Scientist: A leucine lies exposed on a helix of this target, a greasy spot amid glutamates. The protein is a DUF6508 domain-containing protein from Corynebacterium, possibly one domain of it.

Target sequence: MMRDDLASLIDDLRQHAGPWEVPAARALTFLEEHGPGPADWPTWETGAELYATLTPERVSTLDQETTLLLLSGLAREEEHRQGSWVAMFESGRGTWLFERWLELAR

Starting nanobody: QVQLQESGGGLVMTGGSLRLSCAVSGRTSSLKAMAWFRQAPGKEREFVSGMNLRDGSTYSADSVKDRFTISRDKTKNTVYLQMNSLKPEDTAVYYCAAILFFSARVIHLPELYGYWGQGTQVTVSS

This is the structural model for those sequences.
């Protein structure tokens, strides 16, 4: 079930021992297979600002639509700025967003 | 969802050549890199050659870089491994693998790859 696979992914993100690229790649594959598909931000500048200012407290207030749109926009940003997807996990923000997804999927 | 299927393996004499094919189907537009790995009996899976699908850049293990060439045919959604000057130590099951982003730093790590074919046997005899 998707929630079990998402919880397992989050465990990998929390406990990885090797390069961040490995769990980040698993996360991107998960998003491709279970996420909303190609989605348009009305204005990515708004999404980029939200991402840049994320804190754990701010993440706790996101609804499912916003969480998934943000993840989709960040995945698309990798096409324009190589390395940005991995950097999201290096900063901890990627884990926060996938944790929020699990909370909202309940 | 992405599916990979290898073909072209077989028995070949030392010094011979083979070309392996990896047919890619499903949501192929999301793939950003592909690679070939191989695994000999009793050994760990090892990187052979990989390609950045966006710009066509290729990467090969030192042991094969003068003999093996990765290439692709975009019109057929197929990636190839041309293997020349084959040696008995090239005997292995060869796997193609794919991933949704590119990283030159870790392209050689098998755990990076989320999609795998079932493998094709290459046997090089004396």

How do they meet?

Colleague: The structures and binding effects are all model predictions, and experiments might show otherwise. Numbering runs sequentially along each chain, with no antibody scheme. That leucine is the target's L28, and the nanobody's CDR3 covers it with L100 and F101. Nearby, the binder's R27 and R105 form salt bridges with the target's E32 and E21.

Scientist: What does the binder mutation S30R do, in CDR1?

Colleague: It ranks about the same, so the parent sequence stays. Serine only grazes the target's E32, while arginine reaches P38, and the binder's Q1 settles against the target's E33. The added contact brings no evident benefit.

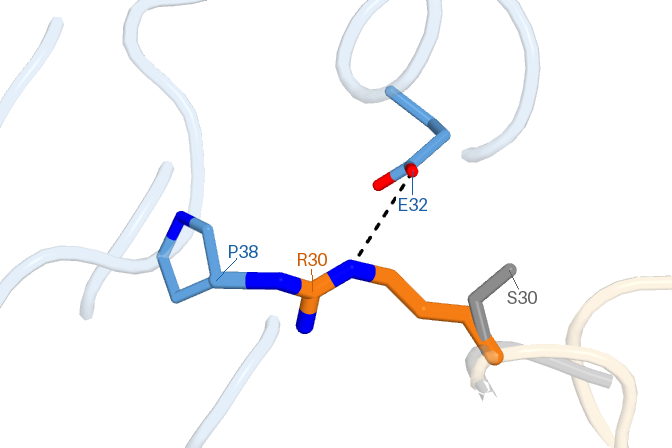
S30R near the target's E32 and P38, with the old side chain gray, the new one orange and target residues blue. In every panel, a dashed line is a polar contact in that particular model; only those that persist from model to model count as bonds in the text.

Scientist: And V106R, in CDR3?

Colleague: It is predicted to bind far more weakly. Valine rests against the target's P19 and E21, whereas arginine leaves no reliable placement for the nanobody. Despite the nearby acid, this spot probably suits a compact, nonpolar side chain.

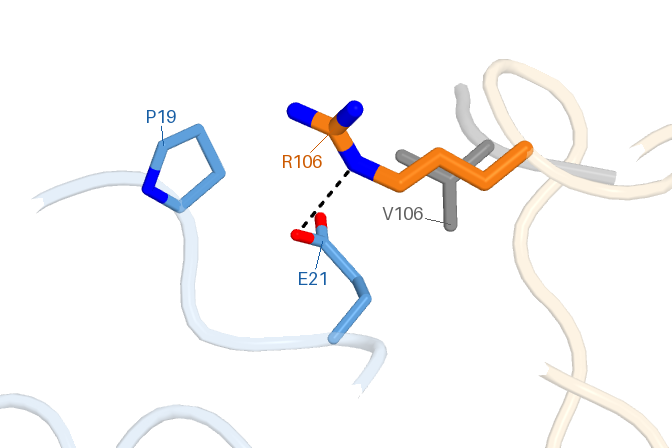
V106R with the target's P19 and E21.

Scientist: What about S103D, in the same loop?

Colleague: That is a large predicted loss. Serine lies just within reach of the target's E21, and with aspartate the binding mode becomes uncertain. The new side chain may be repelled by that glutamate, or simply fit less well.

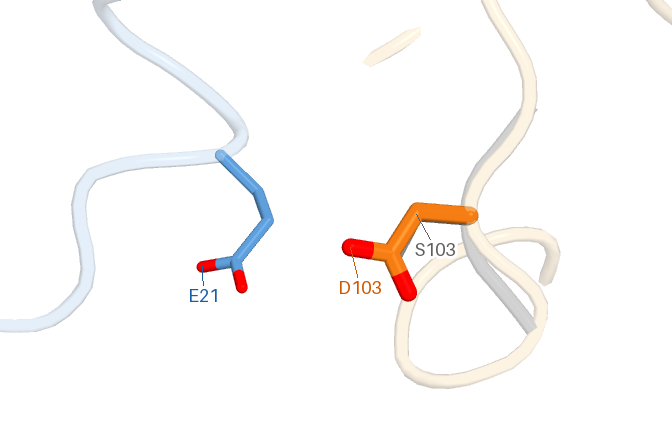
S103D beside the target's E21.

Scientist: How does L100H fare?

Colleague: It ranks far better and becomes the parent sequence. Leucine packs against the target's L28 and E32, while histidine lies against T29 and E32. The binder's Y115 also gains packing on the target's E33, and its L112 eases away from E21. A flat, polar ring plausibly suits this boundary between greasy and acidic surface.

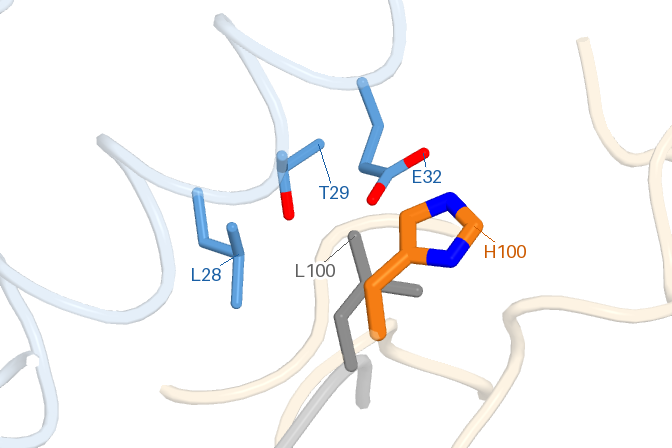
L100H with the target's L28, T29 and E32.

Scientist: What happens with I99V+L109I+E111R+Y115D?

Colleague: The calculation strongly disfavors it. In the parent sequence, I99 touches the target's A25, L109 and E111 lie near its V22, and Y115 packs on T29 and hydrogen-bonds to E33. The variant has no dependable pose. Trading that tyrosine for an acid beside E33 looks costly, but the blame could lie with any of these mutations.

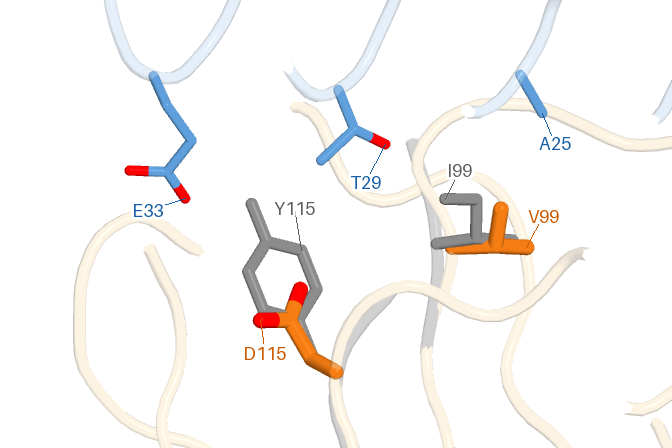
Y115D and I99V laid onto the earlier design's pose, near the target's A25, T29 and E33.

Scientist: And F101E?

Colleague: It is expected to reduce affinity sharply. Phenylalanine fills a largely hydrophobic patch lined by the target's A25, L28, W85 and V86, with E21 at the edge. With glutamate the model cannot settle on a complex, probably because burying a charge there costs hydration and offers no compensating partner.

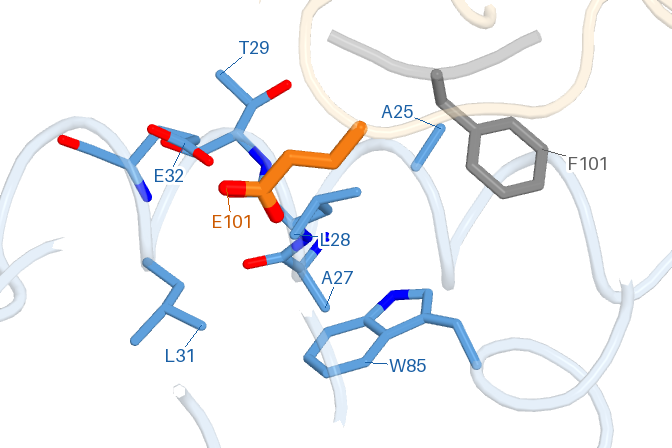
F101E laid onto the earlier design's pose, with target residues including A25, L28 and W85.

Scientist: What comes of S30G+I99Y+R105T+E111D?

Colleague: It ranks far worse. The binder's S30 only brushes the target, I99 and E111 sit on the target's A25 and V22, and R105 pairs with E21. No trustworthy arrangement remains afterward. Threonine cannot keep that salt bridge and tyrosine may crowd the helix, though neither effect is isolated.

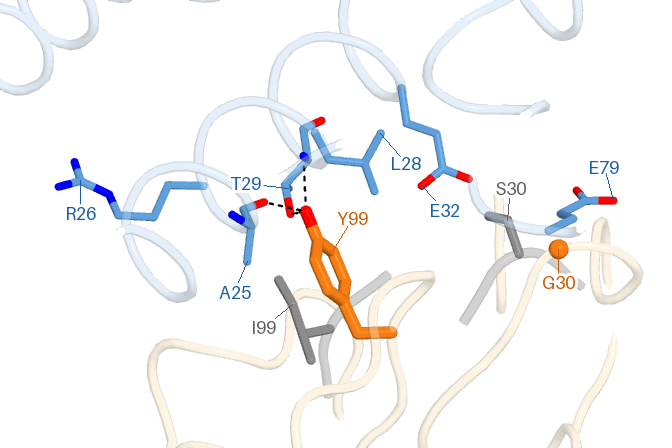
I99Y and S30G with target residues including A25, T29 and E32.

Scientist: Take F101L+S103N+R105K+E111V.

Colleague: Binding is predicted to be much weaker, and the docking is uncertain. These mutations alter the binder's hydrophobic anchor at 101, both S103 and R105 beside the target's E21, and the contact with its V22. Lysine keeps the charge but not arginine's hydrogen-bonding geometry. Which change matters is unresolved.

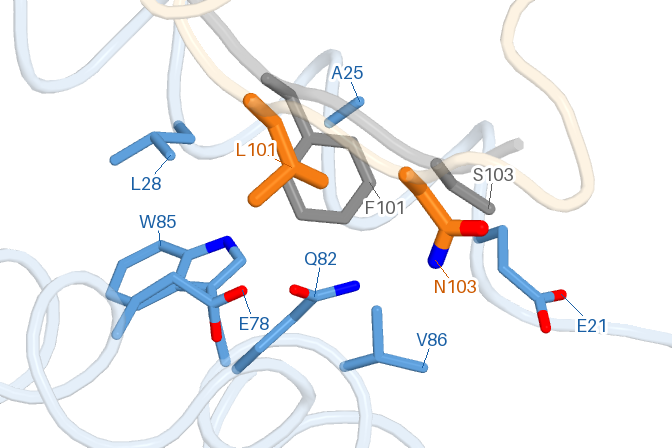
F101L and S103N with target residues including E21, L28 and W85.

Scientist: What does S103Y do alone?

Colleague: It too is strongly disfavored by the calculation. Serine's light touch on the target's E21 gives way to an ill-defined complex. Since both an acid and a neutral ring fare badly, the loop may need serine's small size here.

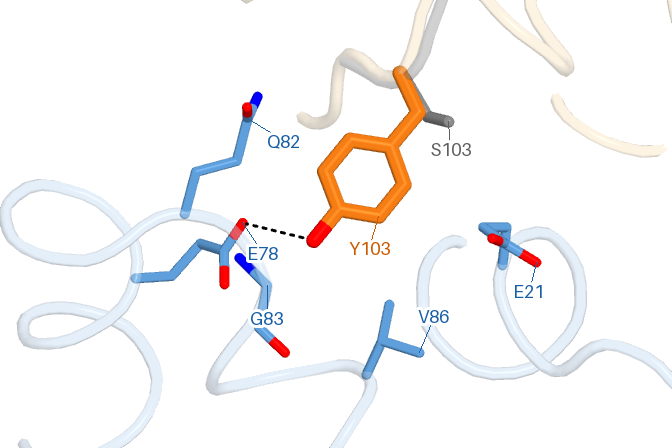
S103Y with target residues including E21, E78 and Q82.

Scientist: And R27N+I99Q+F101I+L112F?

Colleague: The predicted loss is large, with no convincing pose. The binder's R27 normally hydrogen-bonds to the backbone of the target's E32, F101 covers the hydrophobic patch, and I99 and L112 lie by A25. Shorter reach at 27, a reshaped anchor or extra bulk at 112 could each contribute.

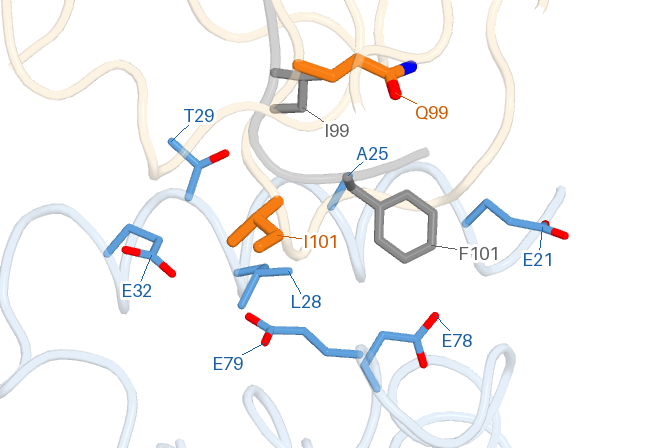
F101I and I99Q laid onto the earlier design's pose, with target residues including A25, L28 and T29.

Scientist: Where does S30R+K32R+F101L+L112V land?

Colleague: It is expected to enhance affinity, and all its mutations carry forward. The binder's R30 now packs on the target's E32 and P38 and forms salt bridges with E32 and E79. Its R32 keeps lysine's pairing with E79. L101 holds the target's A25, L28 and W85, trading E21 and V86 for E78. V112 meets the target's V22, and H100 picks up L28.

Better charge matching is a plausible reason, but the credit belongs to the set. S30R alone makes no difference in the starting design, and F101L also appears in a much lower-ranked variant, so context matters.

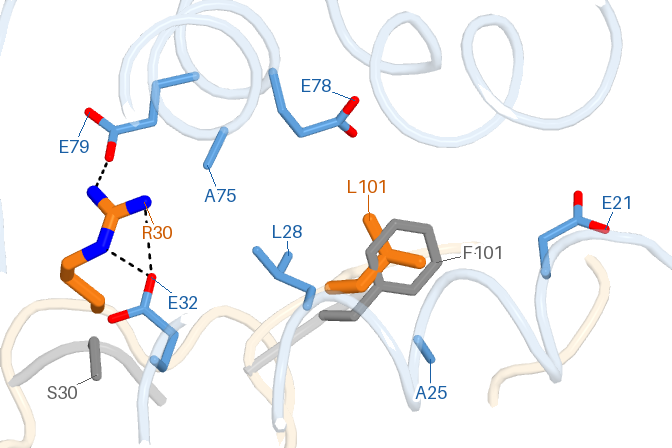
F101L and S30R with target residues including A25, L28, E32 and E79.

Scientist: What about I99S in that background?

Colleague: It is predicted to bind more tightly and becomes the parent sequence. Isoleucine packs on the target's A25, which serine hardly reaches, and the binder's L101 loses touch with the target's E78 and W85. The contacts do not explain the gain, though a smaller residue might let the loop sit more comfortably.

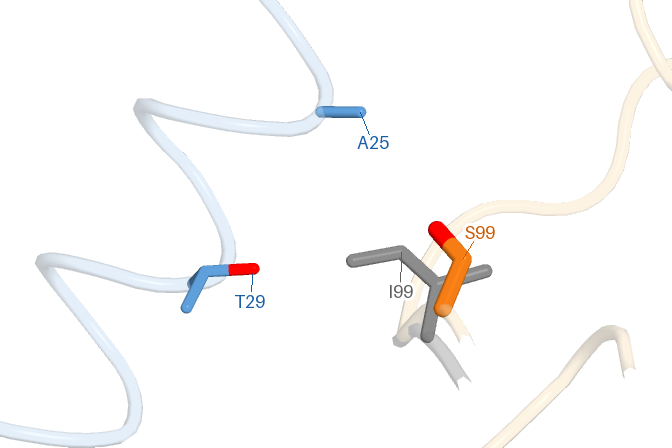
I99S beside the target's A25 and T29.

Scientist: How about R30E+R54Q+S99Y+E111V?

Colleague: It ranks far worse, and its placement is unreliable. In the parent sequence, R30 bridges the target's E32 and E79 and lies on P38 and W41, while R54 in CDR2 holds E79 by both side chain and backbone. Reversing one charge and removing the other probably hurts. The changes at 99 and 111, lightly touching the target's A25 and V22, may contribute too.

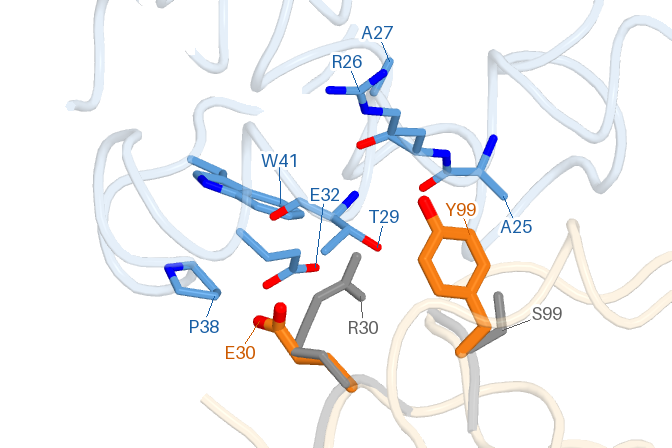
R30E and S99Y laid onto the earlier design's pose, with target residues including A25, E32, P38 and W41.

Scientist: And the single mutation H100R?

Colleague: That is expected to reduce affinity greatly. Histidine packs on the target's L28, T29 and E32. Arginine keeps only the L28 packing, while adding salt bridges to E32 and E79. CDR1 gains some contacts, but the binder's R32 loses its salt bridge to E79, R30 its packing on E32, and Q1 its hydrogen bond to E33. The newcomer may be competing for acids that already have partners.

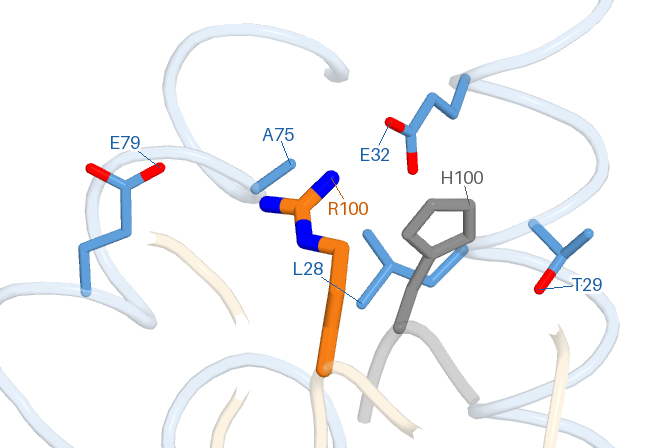
H100R with target residues including L28, T29, E32 and E79.

Scientist: What of R27W+R32K+R54Y+L101R?

Colleague: The calculation disfavors it heavily and finds no clear binding mode. It replaces the binder arginines that hold the target's E79 and the backbone of its E32, and puts a charge where L101 meets A25 and L28. Both the polar and the hydrophobic contacts are at risk, so the cause cannot be narrowed.

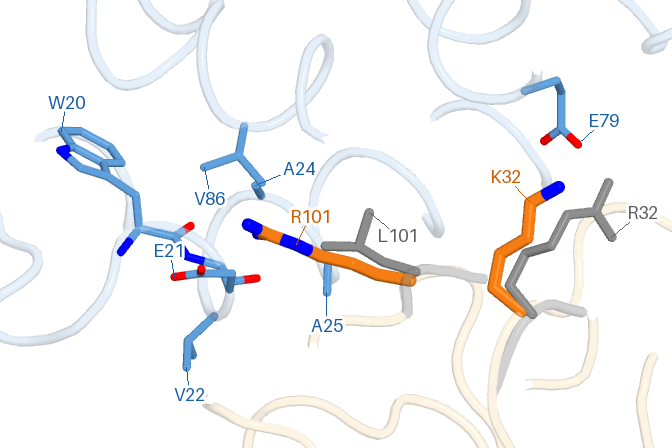
L101R and R32K laid onto the earlier design's pose, with target residues including E21, A25 and E79.

Scientist: What does H100K give?

Colleague: A large predicted loss. Lysine keeps histidine's packing on the target's L28 and E32 and adds a salt bridge to E32, but leaves T29. The binder's S103 gains a hydrogen bond to the target's E21, while Q1 loses its bond to E33. Leucine, arginine and lysine all lack the T29 contact and rank below histidine, suggesting that the ring's fit matters more than charge.

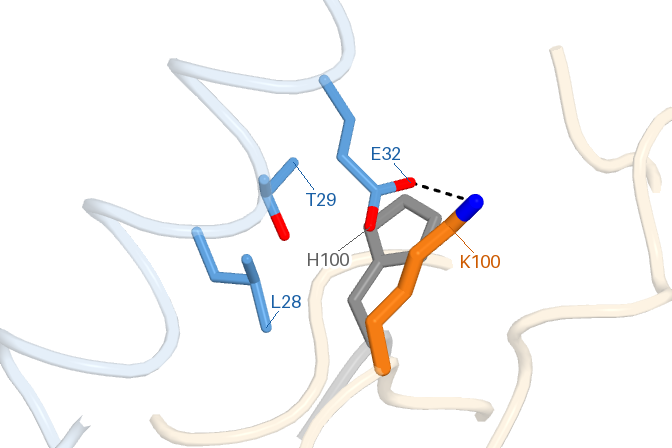
H100K with the target's L28, T29 and E32.

Scientist: And R30A+R32M+R54K+L101E?

Colleague: It is predicted to bind far more weakly, with the complex poorly defined. Alanine and methionine cannot keep the salt bridges to the target's E32 and E79, and lysine may not reproduce R54's hold on E79. Glutamate at 101 faces the hydrophobic patch, as in the F101E step, though here it is not isolated.

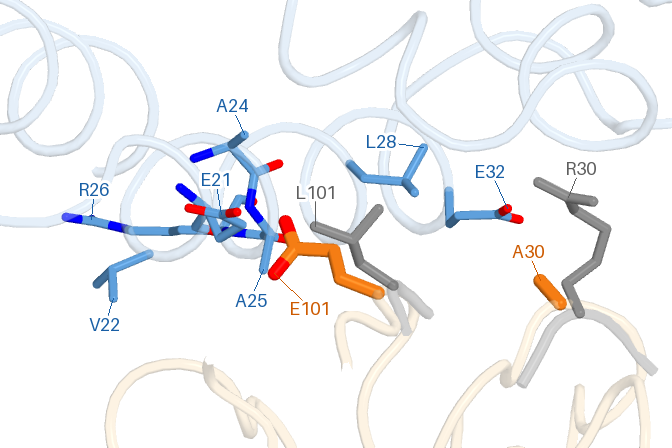
L101E and R30A laid onto the earlier design's pose, with target residues including A25, L28 and E32.

Scientist: Which design comes out best overall?

Colleague: The one carrying S30R+K32R+I99S+L100H+F101L+L112V. It ranks far better than the start, and its modelled interface is confident.

Final sequence: QVQLQESGGGLVMTGGSLRLSCAVSGRTSRLRAMAWFRQAPGKEREFVSGMNLRDGSTYSADSVKDRFTISRDKTKNTVYLQMNSLKPEDTAVYYCAASHLFSARVIHLPEVYGYWGQGTQVTVSS

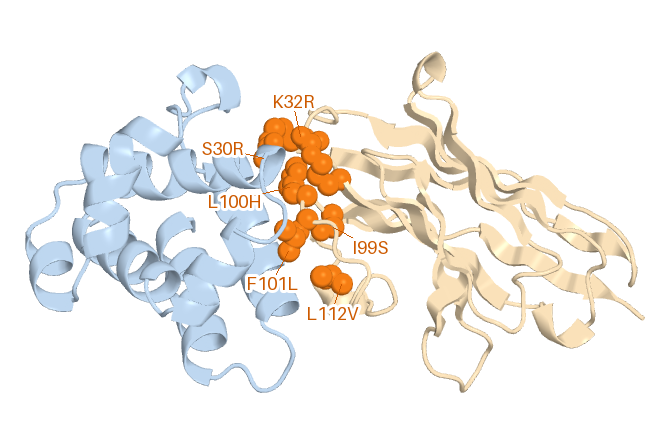
The final complex, with the target pale blue, the binder pale orange and side chains that differ from the start as orange spheres.

Scientist: So what does this target want from a binder?

Colleague: The predictions favor a hydrophobic center with basic residues around it. At the center, binder position 101 suits leucine or phenylalanine against the target's A25 and L28, and 100 suits histidine across L28, T29 and E32. Serine is favored at 99 and 103, and valine at 106.

Around them, the binder's R30, R32 and R54 converge on the target's E79. R27 and R30 hold E32, R105 pairs with E21, Y115 hydrogen-bonds to E33, and V112 rests on V22. Support for these comes mostly from modelled contacts and combined mutations, so their individual worth is less certain.

The predictions argue against an acid at 101 or 103, a bulky ring at 103, and a long basic side chain at 100 or 106. Even on so acidic a surface, positive charge appears to help only where it fits.